# Side-chain replacements in a nanobody against a zinc-finger protein

A methionine on one of the target's helices lay at the heart of the site, flanked by hydrophobic and charged residues. The target was a transcription factor zinc-finger domain-containing protein, or possibly one domain of it. All structures and binding outcomes were computed, and none was tested experimentally.

Target sequence: MCPVCGYDLDFEPWSGKRASHDNCPSCGIEFGYHDVPAASGAKGSREEIYLKWREKWVSDGMKWSISEWSRPSNWDPMEQLKQIKRGLR

Starting nanobody: DVQLVESGGGVVQPGGSLRLSCVASGYSGSFAIMGWYRQAPGKEREKVAHITSRGKAFYADSAKGRFTISRDESKNTVYLQMNSLRPEDTAAYYCRAFALELLDSYWGQGTLVTVSS

Predicted starting complex, target first:
Amino acid sequence: MCPVCGYDLDFEPWSGKRASHDNCPSCGIEFGYHDVPAASGAKGSREEIYLKWREKWVSDGMKWSISEWSRPSNWDPMEQLKQIKRGLR
Amino acid sequence: DVQLVESGGGVVQPGGSLRLSCVASGYSGSFAIMGWYRQAPGKEREKVAHITSRGKAFYADSAKGRFTISRDESKNTVYLQMNSLRPEDTAAYYCRAFALELLDSYWGQGTLVTVSS
Repeated sequence: MCPVCGYDLDFEPWSGKRASHDNCPSCGIEFGYHDVPAASGAKGSREEIYLKWREKWVSDGMKWSISEWSRPSNWDPMEQLKQIKRGLR
Repeated sequence: DVQLVESGGGVVQPGGSLRLSCVASGYSGSFAIMGWYRQAPGKEREKVAHITSRGKAFYADSAKGRFTISRDESKNTVYLQMNSLRPEDTAAYYCRAFALELLDSYWGQGTLVTVSS
């Protein structure tokens, strides 16, 4: 699951300390880059970076970010985001 | 509790116009997204348009150039101005709002739009 937007990824963002170096196609974040302060200049913990990325992605309109052809035909980003609450419980 | 109440539906002739309104209550914050969906008889519900709290609007292909979404933050209200209406725009129109702080969305009960001669 993408920790930013709740999209059901077919890969693990991180395996221990090893990043996937893949993008979430829904929100566009790159694991091992945008979530690594030394690489991207982002500030804070990984969780704080994910929260800020989520806020920006939502305020920008929750657009499908990568490979439009891979977007599910009935994609609902608001329902997708509910997975974040379920993951925390 | 959050409530969304739509109004402004009705019967119009092809080429006519309607303005839908949706008033939100029961939430003290600002909705990050508000939008309009529609469902025609025998069809799946589809997005028509949505708008961010900063006023950035996004439209389905079927709505582009004919419909305009806007919102009034002081009234917690979202609008859909529908112009050049066609019979295929006939549907129940539903308001939806998303609260980022709650990670939750809410639906109105719908307002009927009928476009017929």

Numbering runs sequentially along each chain, without an antibody scheme. In the starting model, binder residues from CDR1 and CDR3 surrounded the target's Met78, while CDR2 faced the target's Asp60 to Lys63 stretch. Each mutant was made from, and compared with, the incumbent, meaning the best design so far. All replacements were in the binder.

## 1. Arg96Tyr and Phe98Leu

With Arg96Tyr and Phe98Leu, both in CDR3, predicted affinity decreased sharply. Arg96 had formed salt bridges with the target's Asp76 and Glu79 and rested on Met78, while Phe98 had covered the target's Met78 and Leu81. The mutant had no reliable binding position, so the effects of lost charge and altered shape could not be separated.

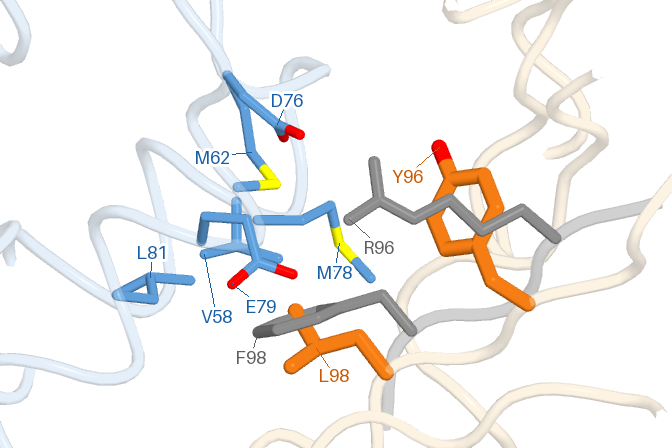
Arg96Tyr and Phe98Leu near the target's Asp76, Met78, Glu79 and Leu81, with old side chains gray, new ones orange and target residues blue. These views use one predicted model apiece and draw its polar contacts as dashes; only those that persist from model to model count as bonds in the text.

## 2. Arg96Asn and Leu103Ser

Arg96Asn with Leu103Ser was far less likely to bind, by the model. Leu103, in CDR3, had lain against the target's Leu81, Ile84 and Lys85. Small, polar serine would cover that surface poorly, and asparagine cannot make Arg96's salt bridges, though no dependable complex emerged to check either explanation.

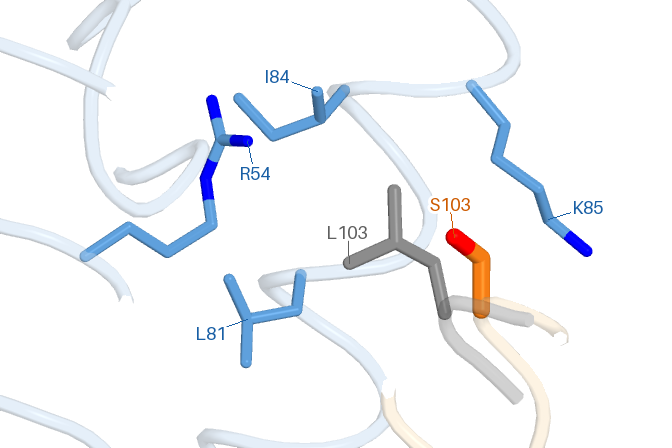
Leu103Ser, laid onto the earlier design's pose, beside the target's Leu81, Ile84 and Lys85.

## 3. Leu100Asn and Leu103Val

The CDR3 pair Leu100Asn and Leu103Val was predicted to diminish binding greatly. Leu100 had nestled against the target's helical Arg54, Glu55 and Val58. The mutant could not be placed with confidence, perhaps because one hydrophobic contact turned polar while the other was shortened.

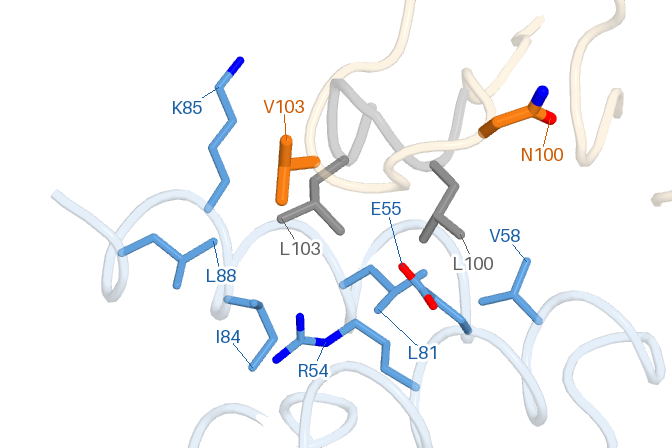
Leu100Asn and Leu103Val with the target's Arg54, Glu55, Val58, Leu81, Ile84 and Lys85.

## 4. Ala32Val and Phe58Tyr

Ala32Val in CDR1 and Phe58Tyr in CDR2 together scored far below the incumbent in the prediction. Ala32 had only grazed the target's Val58, and the binder's Phe58 had rested on the target's Asp60, Gly61 and Lys63. Both replacements added a little bulk, but the modelled placement was too uncertain to show any crowding.

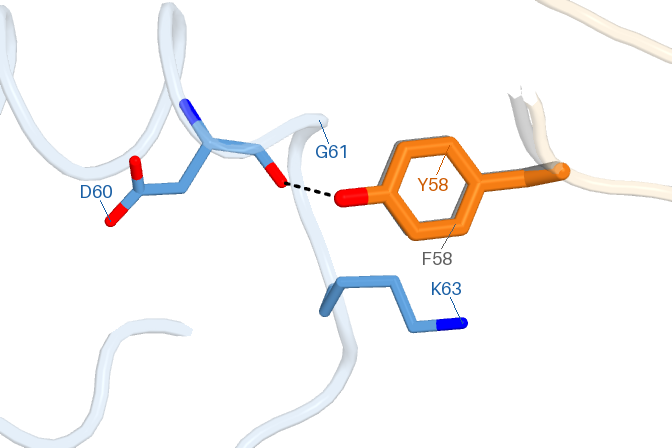
Phe58Tyr beside the target's Asp60, Gly61 and Lys63.

## 5. His50Tyr and Phe98Trp

Combining His50Tyr with Phe98Trp was expected to hurt badly. His50, in CDR2, had hydrogen-bonded to the backbone of the target's Gly61. The longer tyrosine may have missed that bond, or tryptophan may have been too large beside the target's Met78 and Leu81. No trustworthy complex was obtained.

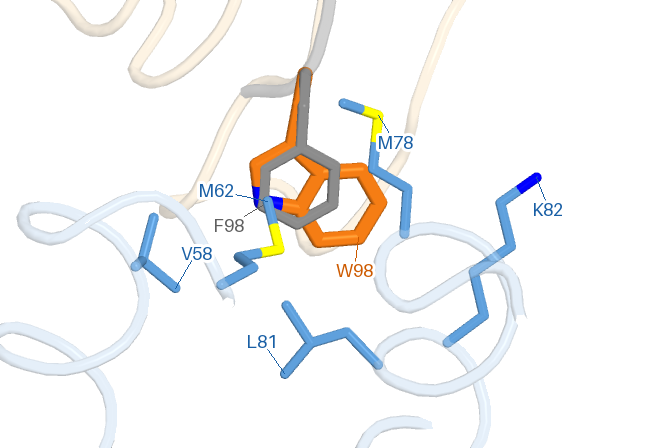
Phe98Trp among the target's Val58, Met62, Met78 and Leu81.

## 6. Ala32Ile and Phe98Val

Predicted affinity fell steeply with Ala32Ile and Phe98Val, and the binding position again became uncertain. Valine may have been too short to reach the target's Met78 and Leu81 as Phe98 had. Alternatively, position 32 may have lacked room for a branched side chain, as mutant 4 also hinted.

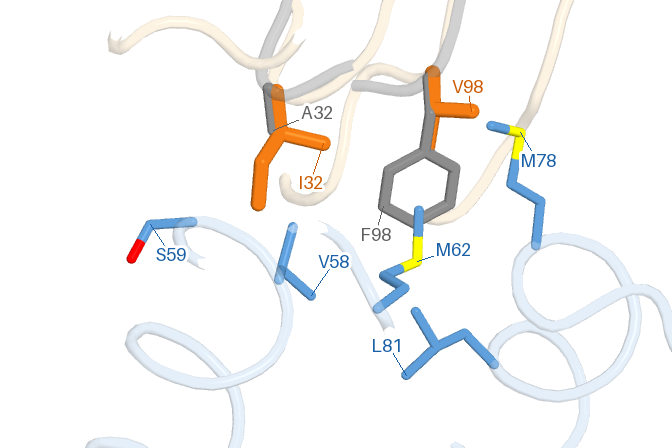
Ala32Ile and Phe98Val, laid onto the earlier design's pose, near the target's Val58, Met62, Met78 and Leu81.

## 7. Phe58Ser and Arg96Phe

Phe58Ser with Arg96Phe left predicted binding about unchanged, and the incumbent was kept. Ser58 made no lasting contact, and Phe96 stayed on the target's Met78 without the salt bridges. The bonds from binder His50 to target Gly61 and from binder Asp104 to target Lys82 also disappeared.

New contacts may have compensated: the binder's Thr52 and Arg54 engaged the target's Ser59, and the binder's Ser105 left Met78 to hydrogen-bond with Lys82. Arg96's salt bridges were therefore dispensable in at least this setting.

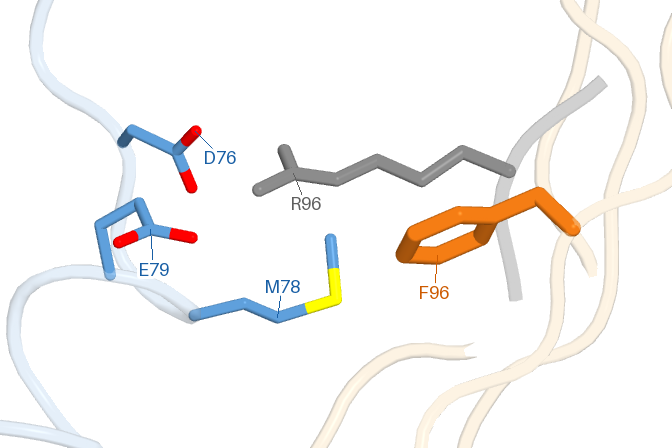
Arg96Phe beside the target's Asp76, Met78 and Glu79.

## 8. Thr52Asn and Arg96Gln

Thr52Asn and Arg96Gln made the nanobody much less likely to bind, by the model. Thr52, in CDR2, had brushed the target from Val58 to Gly61. Glutamine at 96 offered neither arginine's charge nor phenylalanine's hydrophobic face, a possible cause, but the mutant had no credible placement to inspect.

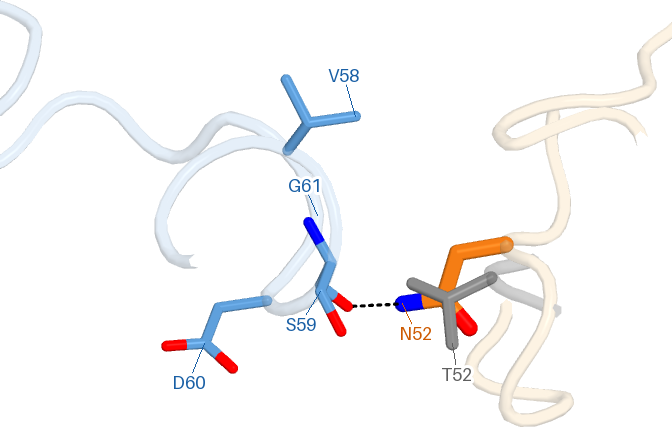
Thr52Asn near the target's Val58, Ser59, Asp60 and Gly61.

## 9. Arg96Val and Asp104Asn

A large decrease in predicted affinity followed Arg96Val and Asp104Asn. Val96 still met the target's Met78 but could not pair with Asp76 or Glu79. Asp104, in CDR3, had formed salt bridges with the target's Lys82 and Lys85, whereas Asn104 only skimmed Lys85. New hydrogen bonds, from binder Tyr37 to target Asp76 and binder Ser105 to target Lys82, apparently could not offset neutralizing both positions.

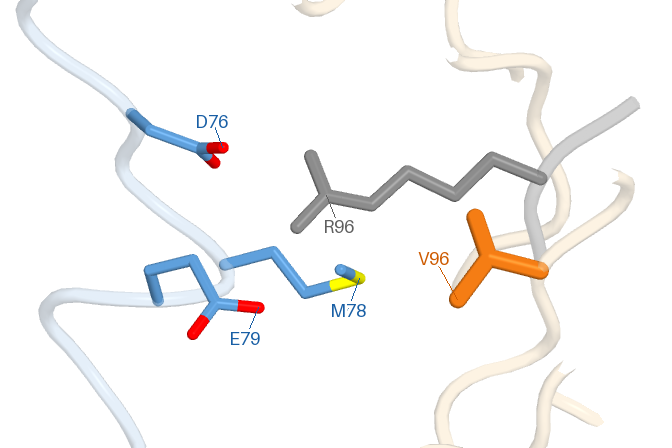
Arg96Val next to the target's Asp76, Met78 and Glu79.

## 10. Thr52Gln and Phe58Leu

The mutant carrying Thr52Gln and Phe58Leu scored far below the incumbent in the model. Gln52 gained hydrogen bonds to the backbone of the target's Ser59 and Asp60, but Leu58 lost steady contact, and the binder's Leu103 slipped off the target's Leu81. These contacts did not explain so large a drop, since mutant 7 had tolerated losing contact at position 58.

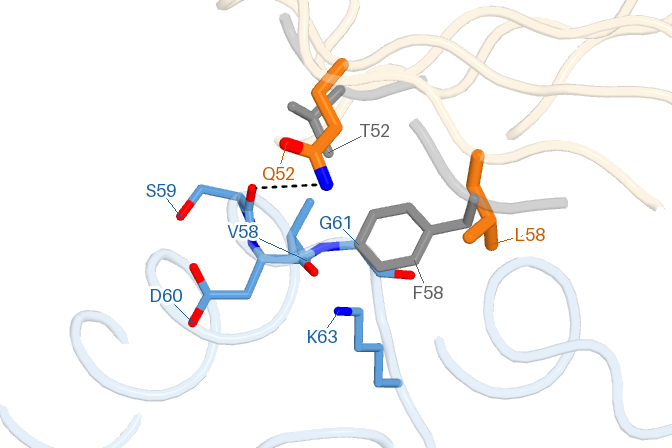
Thr52Gln and Phe58Leu facing the target's Ser59, Asp60, Gly61 and Lys63.

## 11. Leu100Asn and Leu103Met

Leu100Asn paired with Leu103Met was expected to hurt severely, and no reliable complex formed. Methionine preserved hydrophobic bulk opposite the target's Leu81 and Ile84. Suspicion thus fell on Asn100, shared with mutant 3 and poorly suited to the target's Val58, although it was never tested alone.

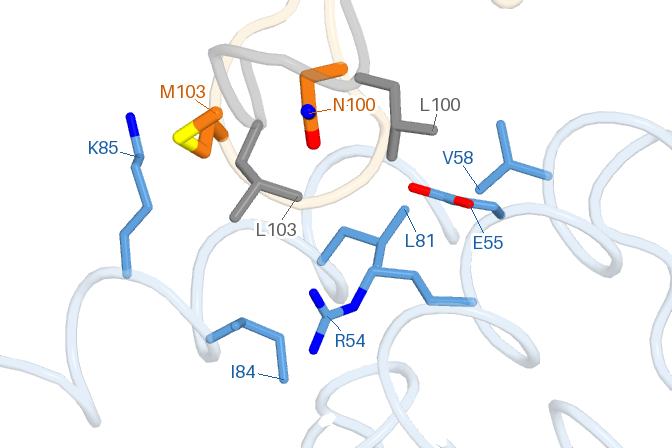
Leu100Asn and Leu103Met, laid onto the earlier design's pose, with the target's Arg54, Glu55, Val58, Leu81, Ile84 and Lys85.

## 12. Leu100Ala and Ser105Thr

Leu100Ala and Ser105Thr, both in CDR3, were predicted to diminish binding. Thr105 rested on the target's Met78 as serine had. Ala100, however, lost the target's Arg54 and Glu55 and scarcely reached Val58, making the shortened side chain the likelier cause.

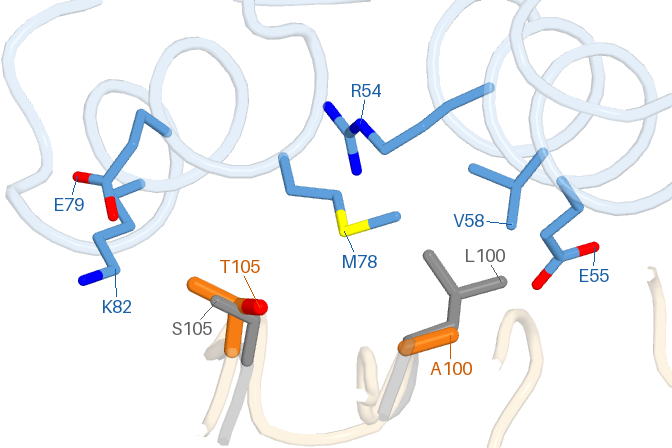
Leu100Ala and Ser105Thr near the target's Arg54, Glu55, Val58 and Met78.

## 13. Arg54Lys and Phe58Glu

With Arg54Lys and Phe58Glu in CDR2, predicted affinity increased, and this mutant became the incumbent. The binder's Lys54 settled against the target's Ser59, where arginine had made no steady contact. Glu58 gave up the ring's contacts with the target's Asp60 and Gly61 but formed a salt bridge with Lys63.

The binder's Lys56, which had sat near the like-charged Lys63, now paired with the target's Asp60, and binder Ile33 and His50 closed on Gly61. Better charge matching plausibly helped, though neither replacement was isolated.

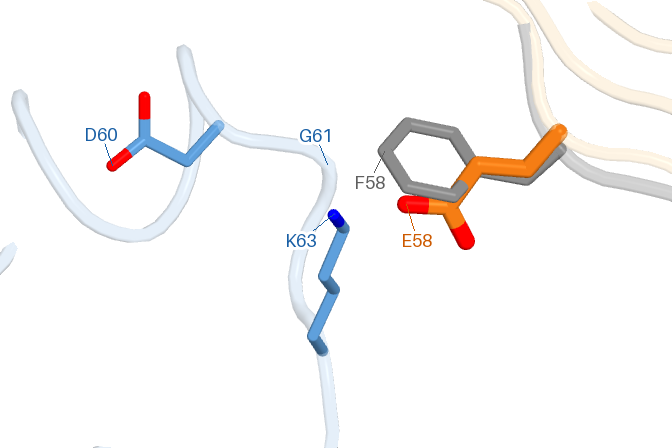
Phe58Glu beside the target's Asp60, Gly61 and Lys63.

## 14. Phe98Lys and Leu102Trp

Adding Phe98Lys and Leu102Trp made binding far less likely, by the model, and left no convincing placement. In the new incumbent, Phe98 sat among the target's Val58, Met62, Met78 and Leu81, where burying a charge would probably be costly. Leu102, in CDR3, had only lightly touched the target's Lys85, and tryptophan's role there was unresolved.

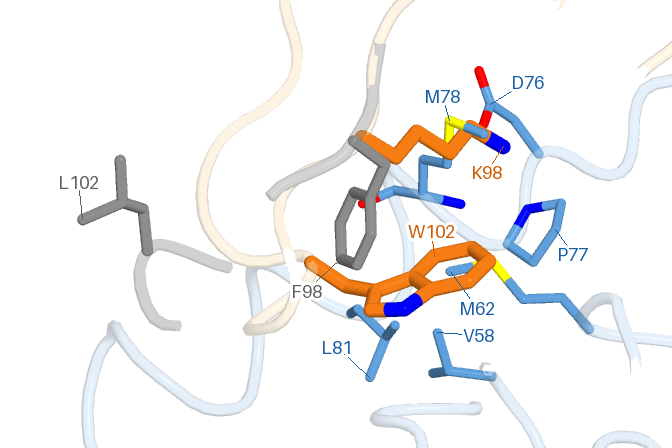
Phe98Lys and Leu102Trp, laid onto the earlier design's pose, near the target's Val58, Met62, Met78 and Leu81.

## 15. Ser30Thr and Phe98Leu

Ser30Thr with Phe98Leu was predicted to boost binding, and both were carried forward. Position 30, in CDR1, made no lasting contact before or after. Leu98 lost the target's Val58 but kept Met62, Met78 and Leu81, while the binder's Lys56 traded its salt bridge with target Asp60 for a backbone hydrogen bond.

Leucine may have fitted the patch more comfortably, but the contacts did not clearly account for the gain. Its opposite result in mutant 1 may have reflected the accompanying Arg96Tyr or the earlier CDR2.

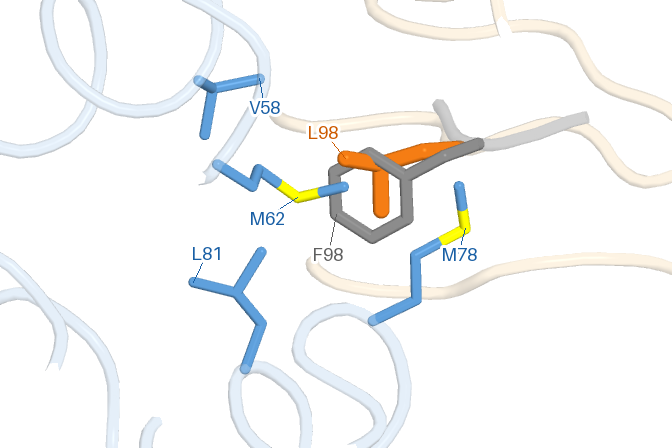
Phe98Leu among the target's Val58, Met62, Met78 and Leu81.

## 16. Ser28Thr and Gly55Leu

Ser28Thr in CDR1 and Gly55Leu in CDR2 scored about level with the incumbent in the prediction and were not retained. Neither position steadily touched the target before or after, consistent with the neutral result. The binder's Glu58 gained some packing against the target's Lys63.

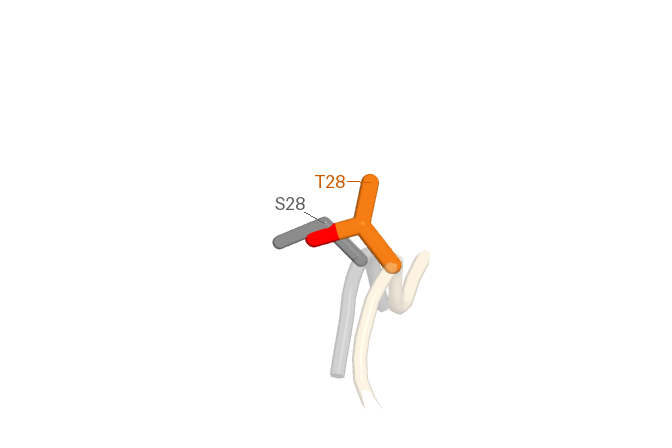
Ser28Thr, with no target residue close enough to be drawn.

## The final design and the target's preferences

Mutant 15 was the best overall, carrying Ser30Thr, Arg54Lys, Phe58Glu and Phe98Leu. Its interface was modelled with confidence, and it was predicted to bind better than the starting nanobody.

Final sequence: DVQLVESGGGVVQPGGSLRLSCVASGYSGTFAIMGWYRQAPGKEREKVAHITSKGKAEYADSAKGRFTISRDESKNTVYLQMNSLRPEDTAAYYCRALALELLDSYWGQGTLVTVSS

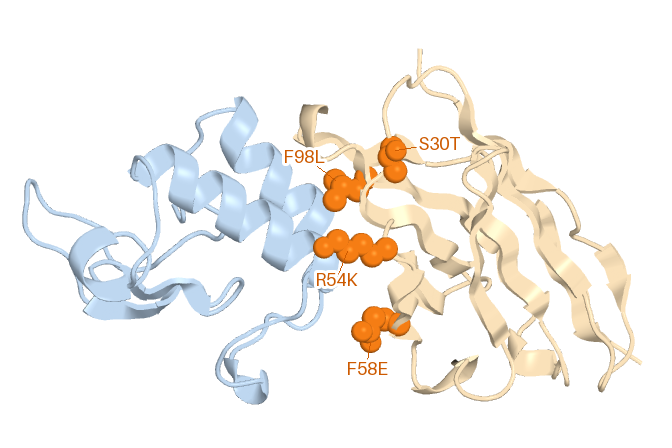
The whole final complex, with the target pale blue, the binder pale orange and side chains that differ from the start as orange spheres.

The predictions favored a hydrophobic center, with binder Ile33 and Leu98 against the target's Met62 and Met78, Leu100 against its Val58, and Leu103 against its Ile84. Around that center they favored complementary charges: binder Arg96 opposite Asp76 and Glu79, Asp104 opposite Lys82 and Lys85, and Glu58 opposite Lys63. Phenylalanine at 96 was tolerated alongside Ser58. The binder's His50 and Lys56 added hydrogen bonds to the target's backbone at Gly61 and Asp60, and its Lys54 rested on Ser59.

Because replacements came in pairs, the cautions apply to combinations. The predictions disfavored mutants with small or polar residues at binder positions 100 or 103, lysine, tryptophan or valine at 98, larger side chains at 32, 50 or 52, or neutral residues at both 96 and 104.